# Swapping side chains on a minibinder for an NTF2-related export protein

The surface this binder covers is a stretch of beta sheet, with adjoining loops, on the NTF2-related export protein of Macrostomum lignano. The binder, 64 residues long, meets it mainly with its first helix and third strand. Every structure and binding effect described here comes from computation, and none has been measured.

Target sequence: MSSDNNKPLDQARCDAAAVRFCTMYYKRMSDTRQNLTPLYADQAVLAWNGHRHSGKQEIGQFYAQLPNCIAQPYSVSAQLLDGDIFPPNSLLATCHGQVKFLRCEDRRHKLFSQAFVLSRQSDGTFVILSDTFRTSEP

Starting binder: MKFFRSFSNFLFDLLREIKRLLAKSGRPYTVTIHFHRAPDGDTYLFTITITSDKTKITVRLRLR

Structure prediction before any mutation:
Amino acid sequence: MSSDNNKPLDQARCDAAAVRFCTMYYKRMSDTRQNLTPLYADQAVLAWNGHRHSGKQEIGQFYAQLPNCIAQPYSVSAQLLDGDIFPPNSLLATCHGQVKFLRCEDRRHKLFSQAFVLSRQSDGTFVILSDTFRTSEP
Amino acid sequence: MKFFRSFSNFLFDLLREIKRLLAKSGRPYTVTIHFHRAPDGDTYLFTITITSDKTKITVRLRLR
């Protein structure tokens, strides 16, 4: 698969990649939850409201048990990460938005903040190295 | 303030994960956190600066 994947990320491509990634991520979160697991690196860590889930399999099991939800980001920010310390072509994507879990008892949206450490693979796709998620009451 | 406490938890969780990823390098580093409230009263900016002997990483978190 030939692409310009060897071209180093700049800030503009970083911003565009973060927007594309987050759009796809929250669509999967809402519609096709099982397709989130492949986005995580084998040794990725998810911190969900202070509870840690280590490794792709544990993260997949967590999401399989999470109630159905609709998550909609209203802001996405991105910044390049130093390739000397992080894998080459790594970025931090920060998302803020609203999430509603589809249970009868809780009808109000919650706010969320989420941060992804992403690394671009050789095929041009991004993998999640770290995922931090917190909800808050409005 | 419920809002400030919830965002502080998010910041600390994120710092913990960044430190974990940085620990693979084995390099010493310093972390500095700056907090700014915009004049509009509704926008908060947190700046996390991670400094090592060879690099400096600045993470900016904006919360409406």
């Amino acid at each position: 698969m030939s692409s310009d994947n060897n071209k180093p990320l700049d800030q503009a491509r970083c911003d565009a990649a973060a927007v594309r990634f987050c759009t796809m991520y929250y669509k999967r979160m809402s519609d096709t939850r099982q397709n989130l697991t492949p986005l995580y690196a084998d040794q990725a860590v998810l911190a969900w409201n202070g509870h840690r889930h280590s490794g792709k399999q544990e993260i997949g099991q967590f999401y399989a048990q999470l109630p159905n939800c609709i998550a909609q980001p209203y802001s996405v920010s991105a910044q390049l990460l130093d390739g000397d310390i992080f894998p080459p072509n790594s970025l931090l994507a920060t998302c803020h938005g609203q999430v509603k879990f589809l249970r009868c008892e809780d009808r109000r949206h919650k706010l969320f903040s989420q941060a992804f450490v992403l690394s671009r693979q050789s095929d041009g796709t991004f993998v999640i190295l770290s995922d931090t998620f917190r909800t808050s009451e409005p | 303030m419920k809002f400030f406490r919830s965002f502080s938890n998010f910041l600390f969780d994120l710092l913990r994960e960044i430190k974990r990823l940085l620990a693979k390098s084995g390099r010493p580093y310093t972390v500095t956190i700056h907090f700014h409230r915009a004049p509009d009263g509704d926008t908060y900016l947190f700046t996390i600066t991670i400094t090592s002997d060879k690099t400096k990483i600045t993470v900016r978190l904006r919360l409406r």

Each candidate is compared with the parent sequence, the best design up to that point. Swaps are always in the binder.

## R27K

Binder loop residue R27 only grazes target D84 and I85. What does lysine do here?

Prediction: The ranking is about the same. K27 keeps the positive charge and hydrogen-bonds to the target's D84 backbone, but the parent sequence stays.

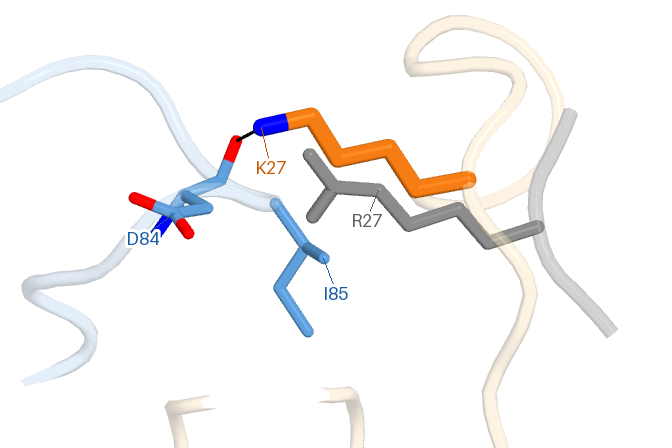
R27K near target D84 and I85, with the old side chain gray, the new one orange and target residues blue. In every panel, a dashed line is a polar contact in that particular model; the discussion ignores those that don't recur across predictions.

## R20H

R20, on the binder's helix, sits close to the like charge of target R52. How does histidine compare?

Prediction: Expected affinity hardly changes, and R20 stays. H20 rests against target R52, but binder E17 loses its hydrogen bond to target S130, possibly offsetting any relief from repulsion.

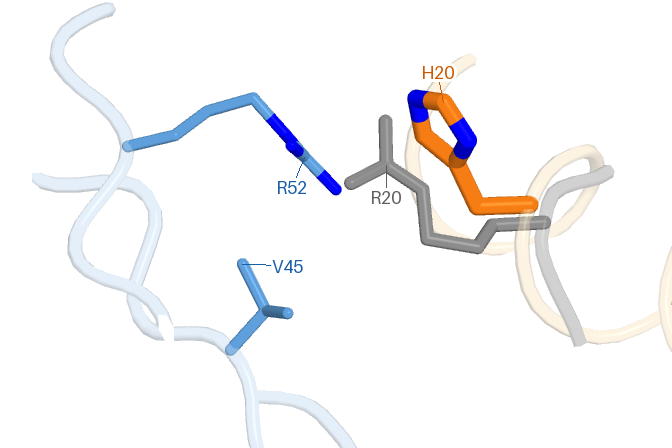
R20H with target V45 and R52.

## R16E, T47Y and V59L

Binder R16 also lies near target R52. In the strands, binder T47 has no lasting contact, while V59 touches target Q79 and L92. What if all three change?

Prediction: The candidate ranks about level and is set aside. Despite its opposite charge, E16 only brushes target R52. Y47 finds no steady partner, and L59 keeps valine's contacts.

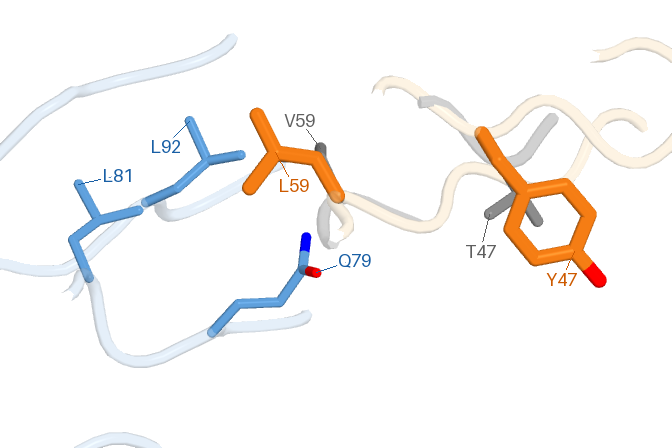
V59L and T47Y with target Q79, L81 and L92.

## F7L

The binder's helix residue F7 skims target H96 and S113. Does its ring matter?

Prediction: Leucine brings no clear gain or loss, so F7 remains. L7 still skims target S113, suggesting that this position contributes little.

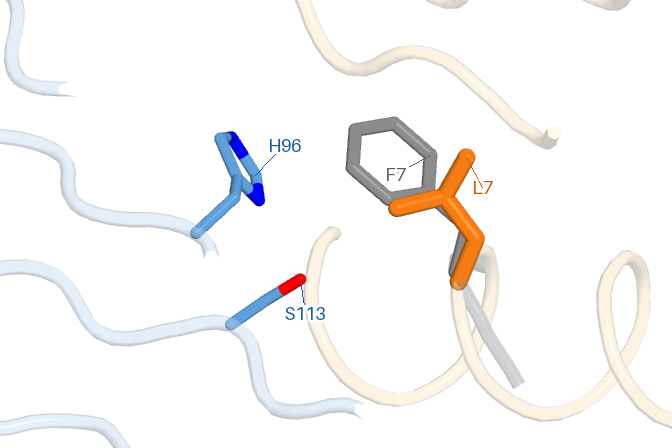
F7L with target H96 and S113.

## T58W

T58, in the binder's third strand, just reaches target Q79. What comes of a much larger side chain?

Prediction: By the model, binding is about equally likely. W58 lies against target Q79, but the added contact seems worth little and is not carried forward.

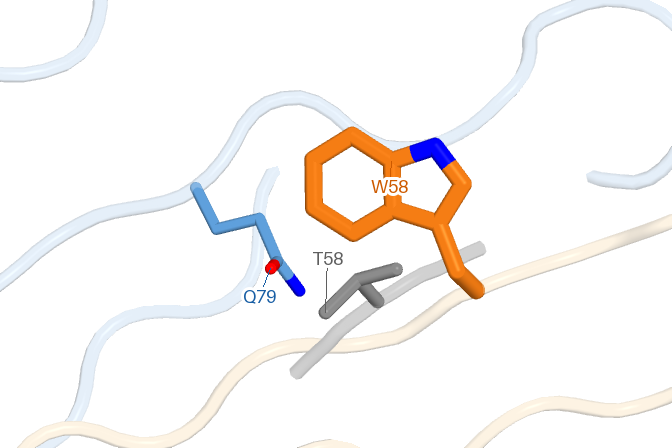
T58W with target Q79.

## I57Q

In the same strand, binder I57 rests against target D82 and F86. How does a polar side chain fare?

Prediction: This swap is expected to enhance affinity, and it enters the parent sequence. Q57 hydrogen-bonds to the target backbone at L80 and D82 and contacts L81, while binder I50 picks up target F86. Glutamine's amide probably satisfies backbone groups that isoleucine cannot.

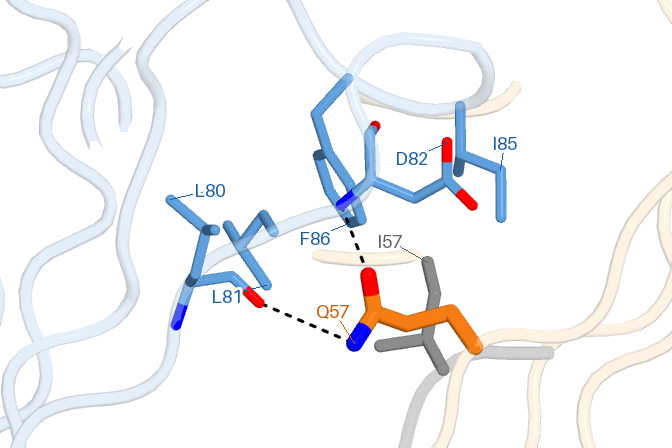
I57Q with target L80, L81, D82, I85 and F86.

## F7V, F10V and D13N

Along the binder's helix, F7 makes only glancing contact, F10 covers target S113, Q114, A115, T132 and R134, and D13 forms a salt bridge with R134. What follows from shrinking both rings and removing the charge?

Prediction: A large predicted loss rules the candidate out. V7 has no steady contact, V10 retains only target R134, and N13 touches target A47 and T132 without the bridge. Lost ring coverage and lost charge pairing are both plausible causes.

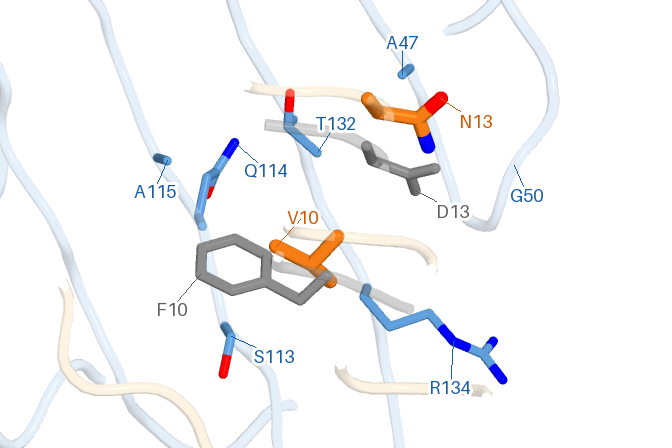
F10V and D13N with target A47, S113, A115, T132 and R134.

## E17N, R60T and L61F

Binder helix residue E17 touches target V45 and hydrogen-bonds to S130. In the binder's third strand, R60 bonds through its backbone to target Q79, and L61 scarcely reaches target L92 and T94. How does this trio fare?

Prediction: The candidate ranks better and becomes the parent sequence. N17 adds hydrogen bonds to target T132 and the D131 backbone, T60 preserves the backbone bond, and F61 settles onto target L92 and T94. Better polar pairing and fuller packing may both help, though no swap can be credited alone.

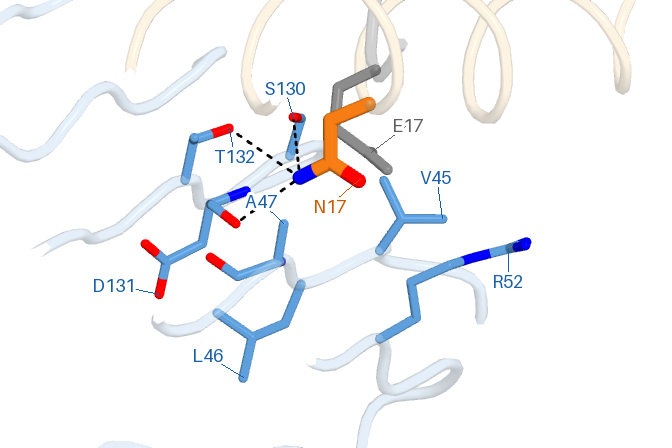
E17N with target V45, S130, D131 and T132.

## F10K

Binder F10 now spans target T94, S113, Q114, A115, T132 and R134. Can lysine take its place?

Prediction: The candidate is far less likely to bind, by the model, and is dropped. No reliable bound arrangement emerges. Replacing a broad ring with a positive charge near target R134 is probably unfavorable.

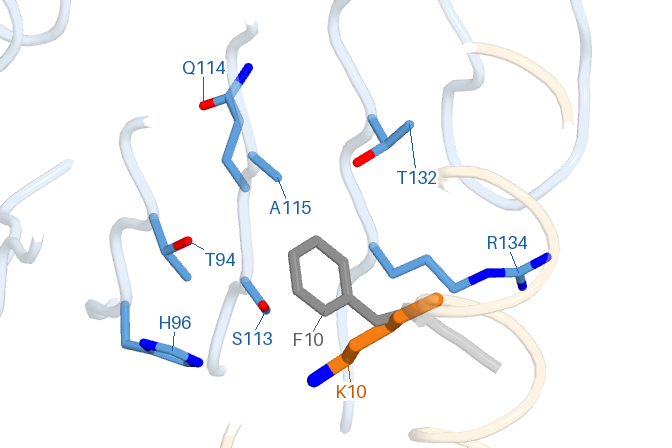
F10K with target T94, S113, A115, T132 and R134.

## S25R

S25, in the loop after the binder's helix, has no stable target contact. What does arginine do there?

Prediction: The result is a predicted gain, and R25 joins the parent sequence. It hydrogen-bonds to the target's I85 backbone and lies against F86. Its length likely lets it reach a loop that serine cannot.

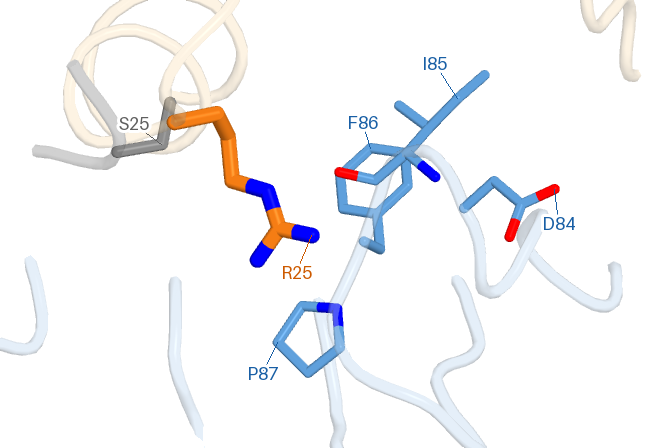
S25R with target D84, I85, F86 and P87.

## L14S

The binder's helix sets L14 against target A115 and T132. What happens with a small, polar serine?

Prediction: The swap is expected to reduce affinity sharply, so L14 stays. S14 touches target T132 but not A115, and binder Q57 loses its bond to target L80. Serine probably leaves a gap in the nonpolar packing.

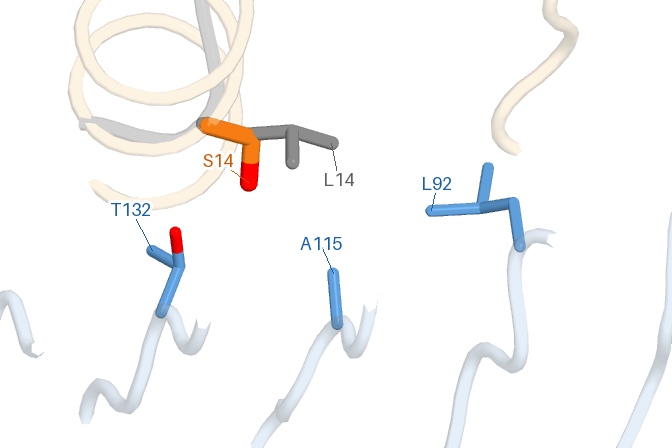
L14S with target L92, A115 and T132.

## K2P, K24Q and V59L

Binder K2 has no regular target partner, K24 hydrogen-bonds to the target's Q43 backbone, and V59 touches target Q79. What do these swaps do together?

Prediction: They leave the ranking essentially unchanged and are not kept. P2 finds no partner, Q24 preserves the bond, and L59 adds target L81. Binder F61 loses target S77 and A78, perhaps an even trade.

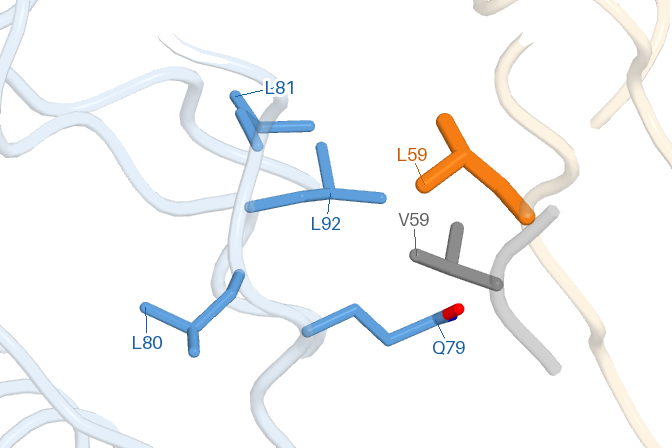
V59L with target Q79, L80, L81 and L92.

## R16E, R20I and T47H

Binder R16 remains near target R52, and binder T47 has no steady contact. R20 now leans on target V45 and R52 and hydrogen-bonds to S54. How does replacing all three turn out?

Prediction: The candidate ranks far worse and is discarded. E16 and I20 only graze the target, and H47 has no lasting contact. R16E was tolerated in an earlier combination, so losing R20's reach and hydrogen bond is a likelier cause, though unproven.

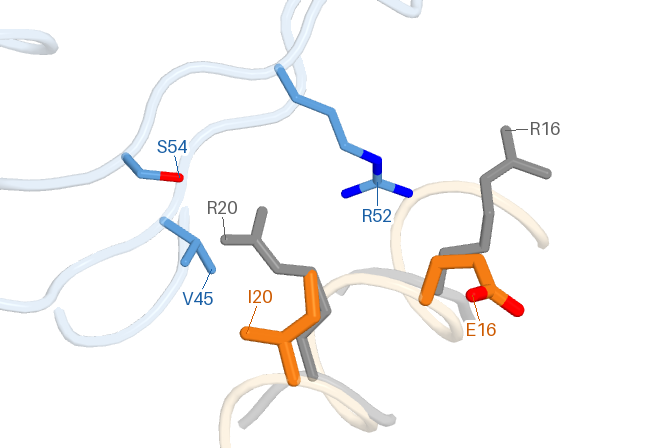
R20I and R16E with target V45, R52 and S54.

## K2P

Binder K2, at the start of the helix, has no steady target contact. What does proline do on its own?

Prediction: Expected affinity holds steady, and K2 stays. P2 also makes no lasting contact, and proline is generally tolerated at the start of a helix.

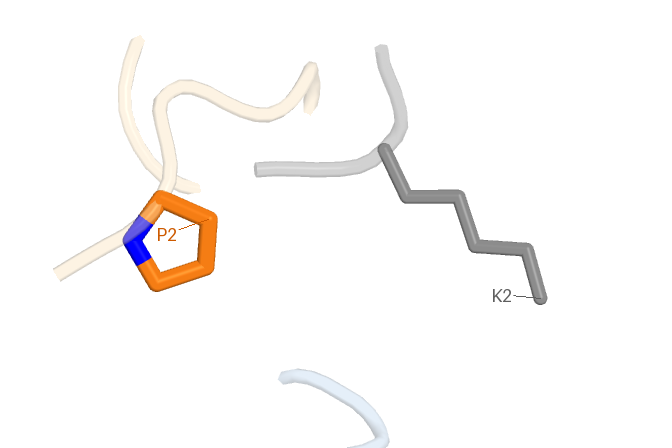
K2P, with the old binder laid onto the new pose and no target residue close enough to draw.

## R25Y, V59I and F61A

Binder R25 holds target I85 and F86, V59 touches target Q79, and F61 covers target S77, A78, Q79, L92 and T94. What is the effect of changing them together?

Prediction: Binding is less likely, by the model, and the parent sequence stands. Y25 touches target P87 and lacks arginine's hydrogen bond, I59 adds target L81, and A61 hardly reaches the sheet. Either the missing ring or the missing bond could account for it.

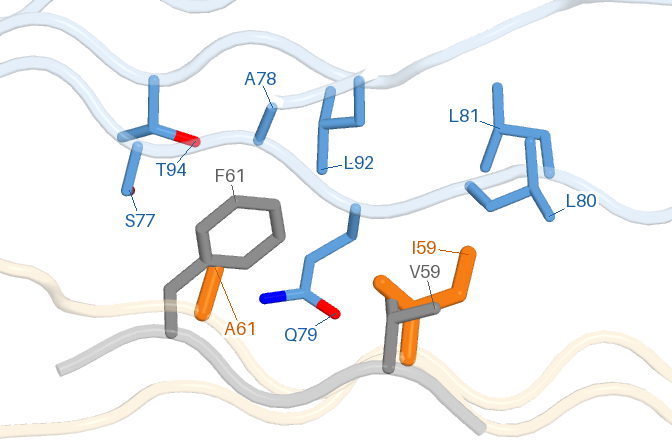
F61A and V59I with target S77, A78, Q79, L81, L92 and T94.

## N17Y, R20I and Q57Y

Binder N17 hydrogen-bonds to target D131 and T132, R20 to target S54, and Q57 to target L80 and D82. How do bulkier or less polar residues compare?

Prediction: The predicted loss is large, and none is adopted. Y17 lies against target V45, V117 and S130, I20 loses steady contact, and Y57 keeps the bond to target L80 but not to D82. Packing apparently fails to replace the hydrogen bonds, though the swaps' separate shares are unknown.

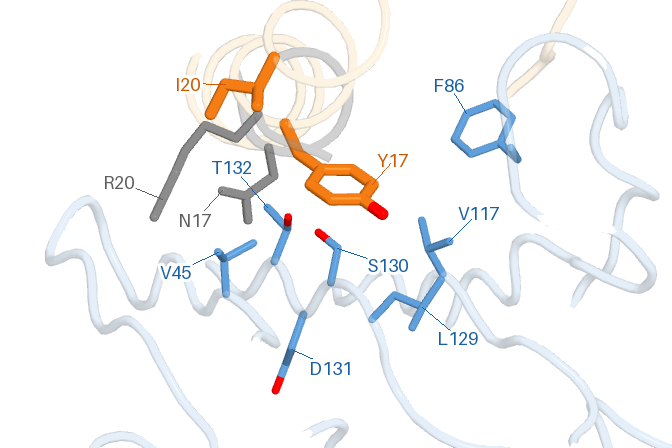
N17Y and R20I with target V45, V117, S130, D131 and T132.

## N9A

On the binder's helix, N9 rests against target R134. Does trimming it matter?

Prediction: The candidate ranks alongside the parent sequence, which is retained. A9 still touches target R134 and bonds to it through the backbone, so the amide seems dispensable.

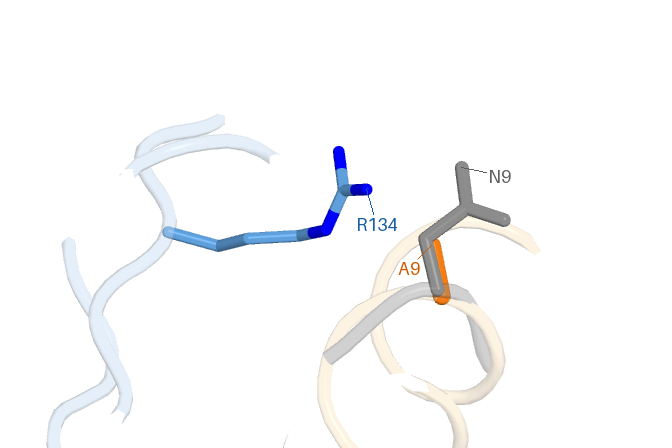
N9A with target R134.

## F61Y

Binder F61 lies across the target's sheet, from S77, A78 and Q79 to L92 and T94. What does adding a hydroxyl do?

Prediction: It is expected to reduce affinity greatly, and F61 stays. Y61 shifts to target L81 and hydrogen-bonds to the D82 backbone, while binder Q57 loses its bond to target L80. The hydroxyl may fit the original site poorly, displacing the strand.

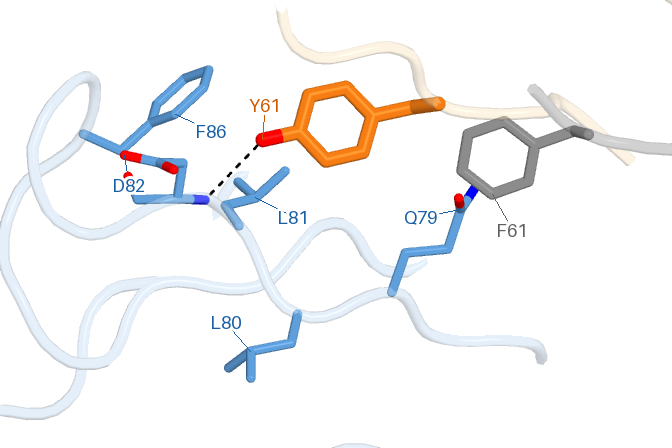
F61Y, with the old binder laid onto the new pose, near target Q79, L81, D82 and F86.

## L22I

Late in the binder's helix, L22 touches target I85 and F86. Is its isomer interchangeable with it?

Prediction: Isoleucine ranks far worse and is not kept. I22 touches the same target residues, so the contacts do not explain the drop. Branching near the backbone may suit this helix poorly.

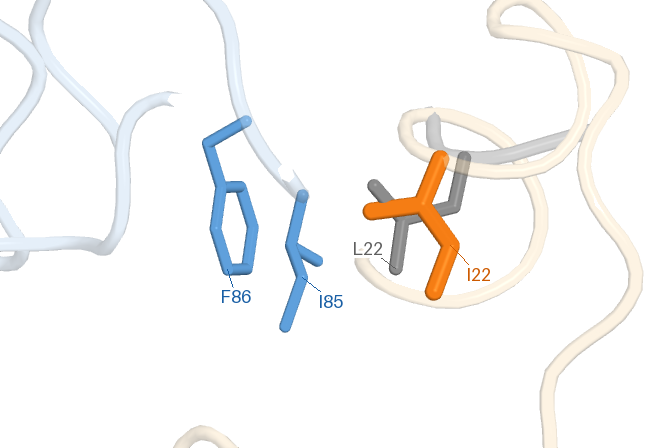
L22I with target I85 and F86.

## What the target wants from a binder

The best design carries E17N, S25R, I57Q, R60T and L61F. It ranks far better than the start, with a confidently predicted interface.

Final binder: MKFFRSFSNFLFDLLRNIKRLLAKRGRPYTVTIHFHRAPDGDTYLFTITITSDKTKQTVTFRLR

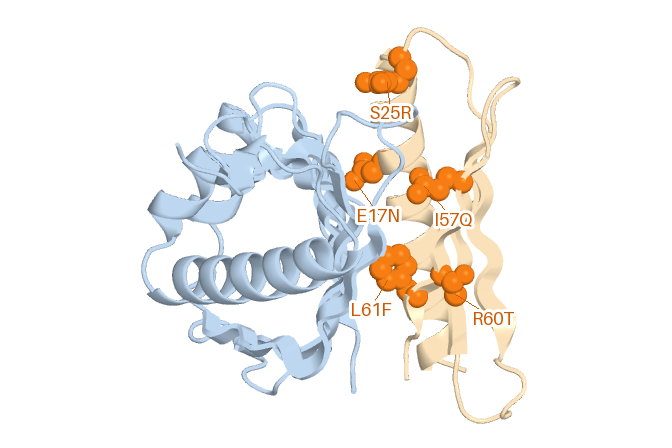
The whole final complex, with the target pale blue, the binder pale orange and side chains that differ from the start as orange spheres.

The predictions favor large nonpolar side chains on the binder's helix: F10 and L14 over target A115 and T132, and leucine at 22 against target I85 and F86. On the binder's strand, they favor phenylalanine at 61 over target L92 and T94.

Around this packing, they favor polar side chains that reach the target's backbone, namely Q57 at target L80 and D82, and R25 at target I85. Support for binder N17 by target D131, D13 by target R134, and R20 by target S54 is less direct, since the gains and losses there come from combined swaps.

Binder positions 2, 7, 9, 27 and 58 tolerate the swaps tried without a predicted gain. The predictions argue against lysine at 10, serine at 14, isoleucine at 22, tyrosine at 61 and, less certainly, isoleucine at 20.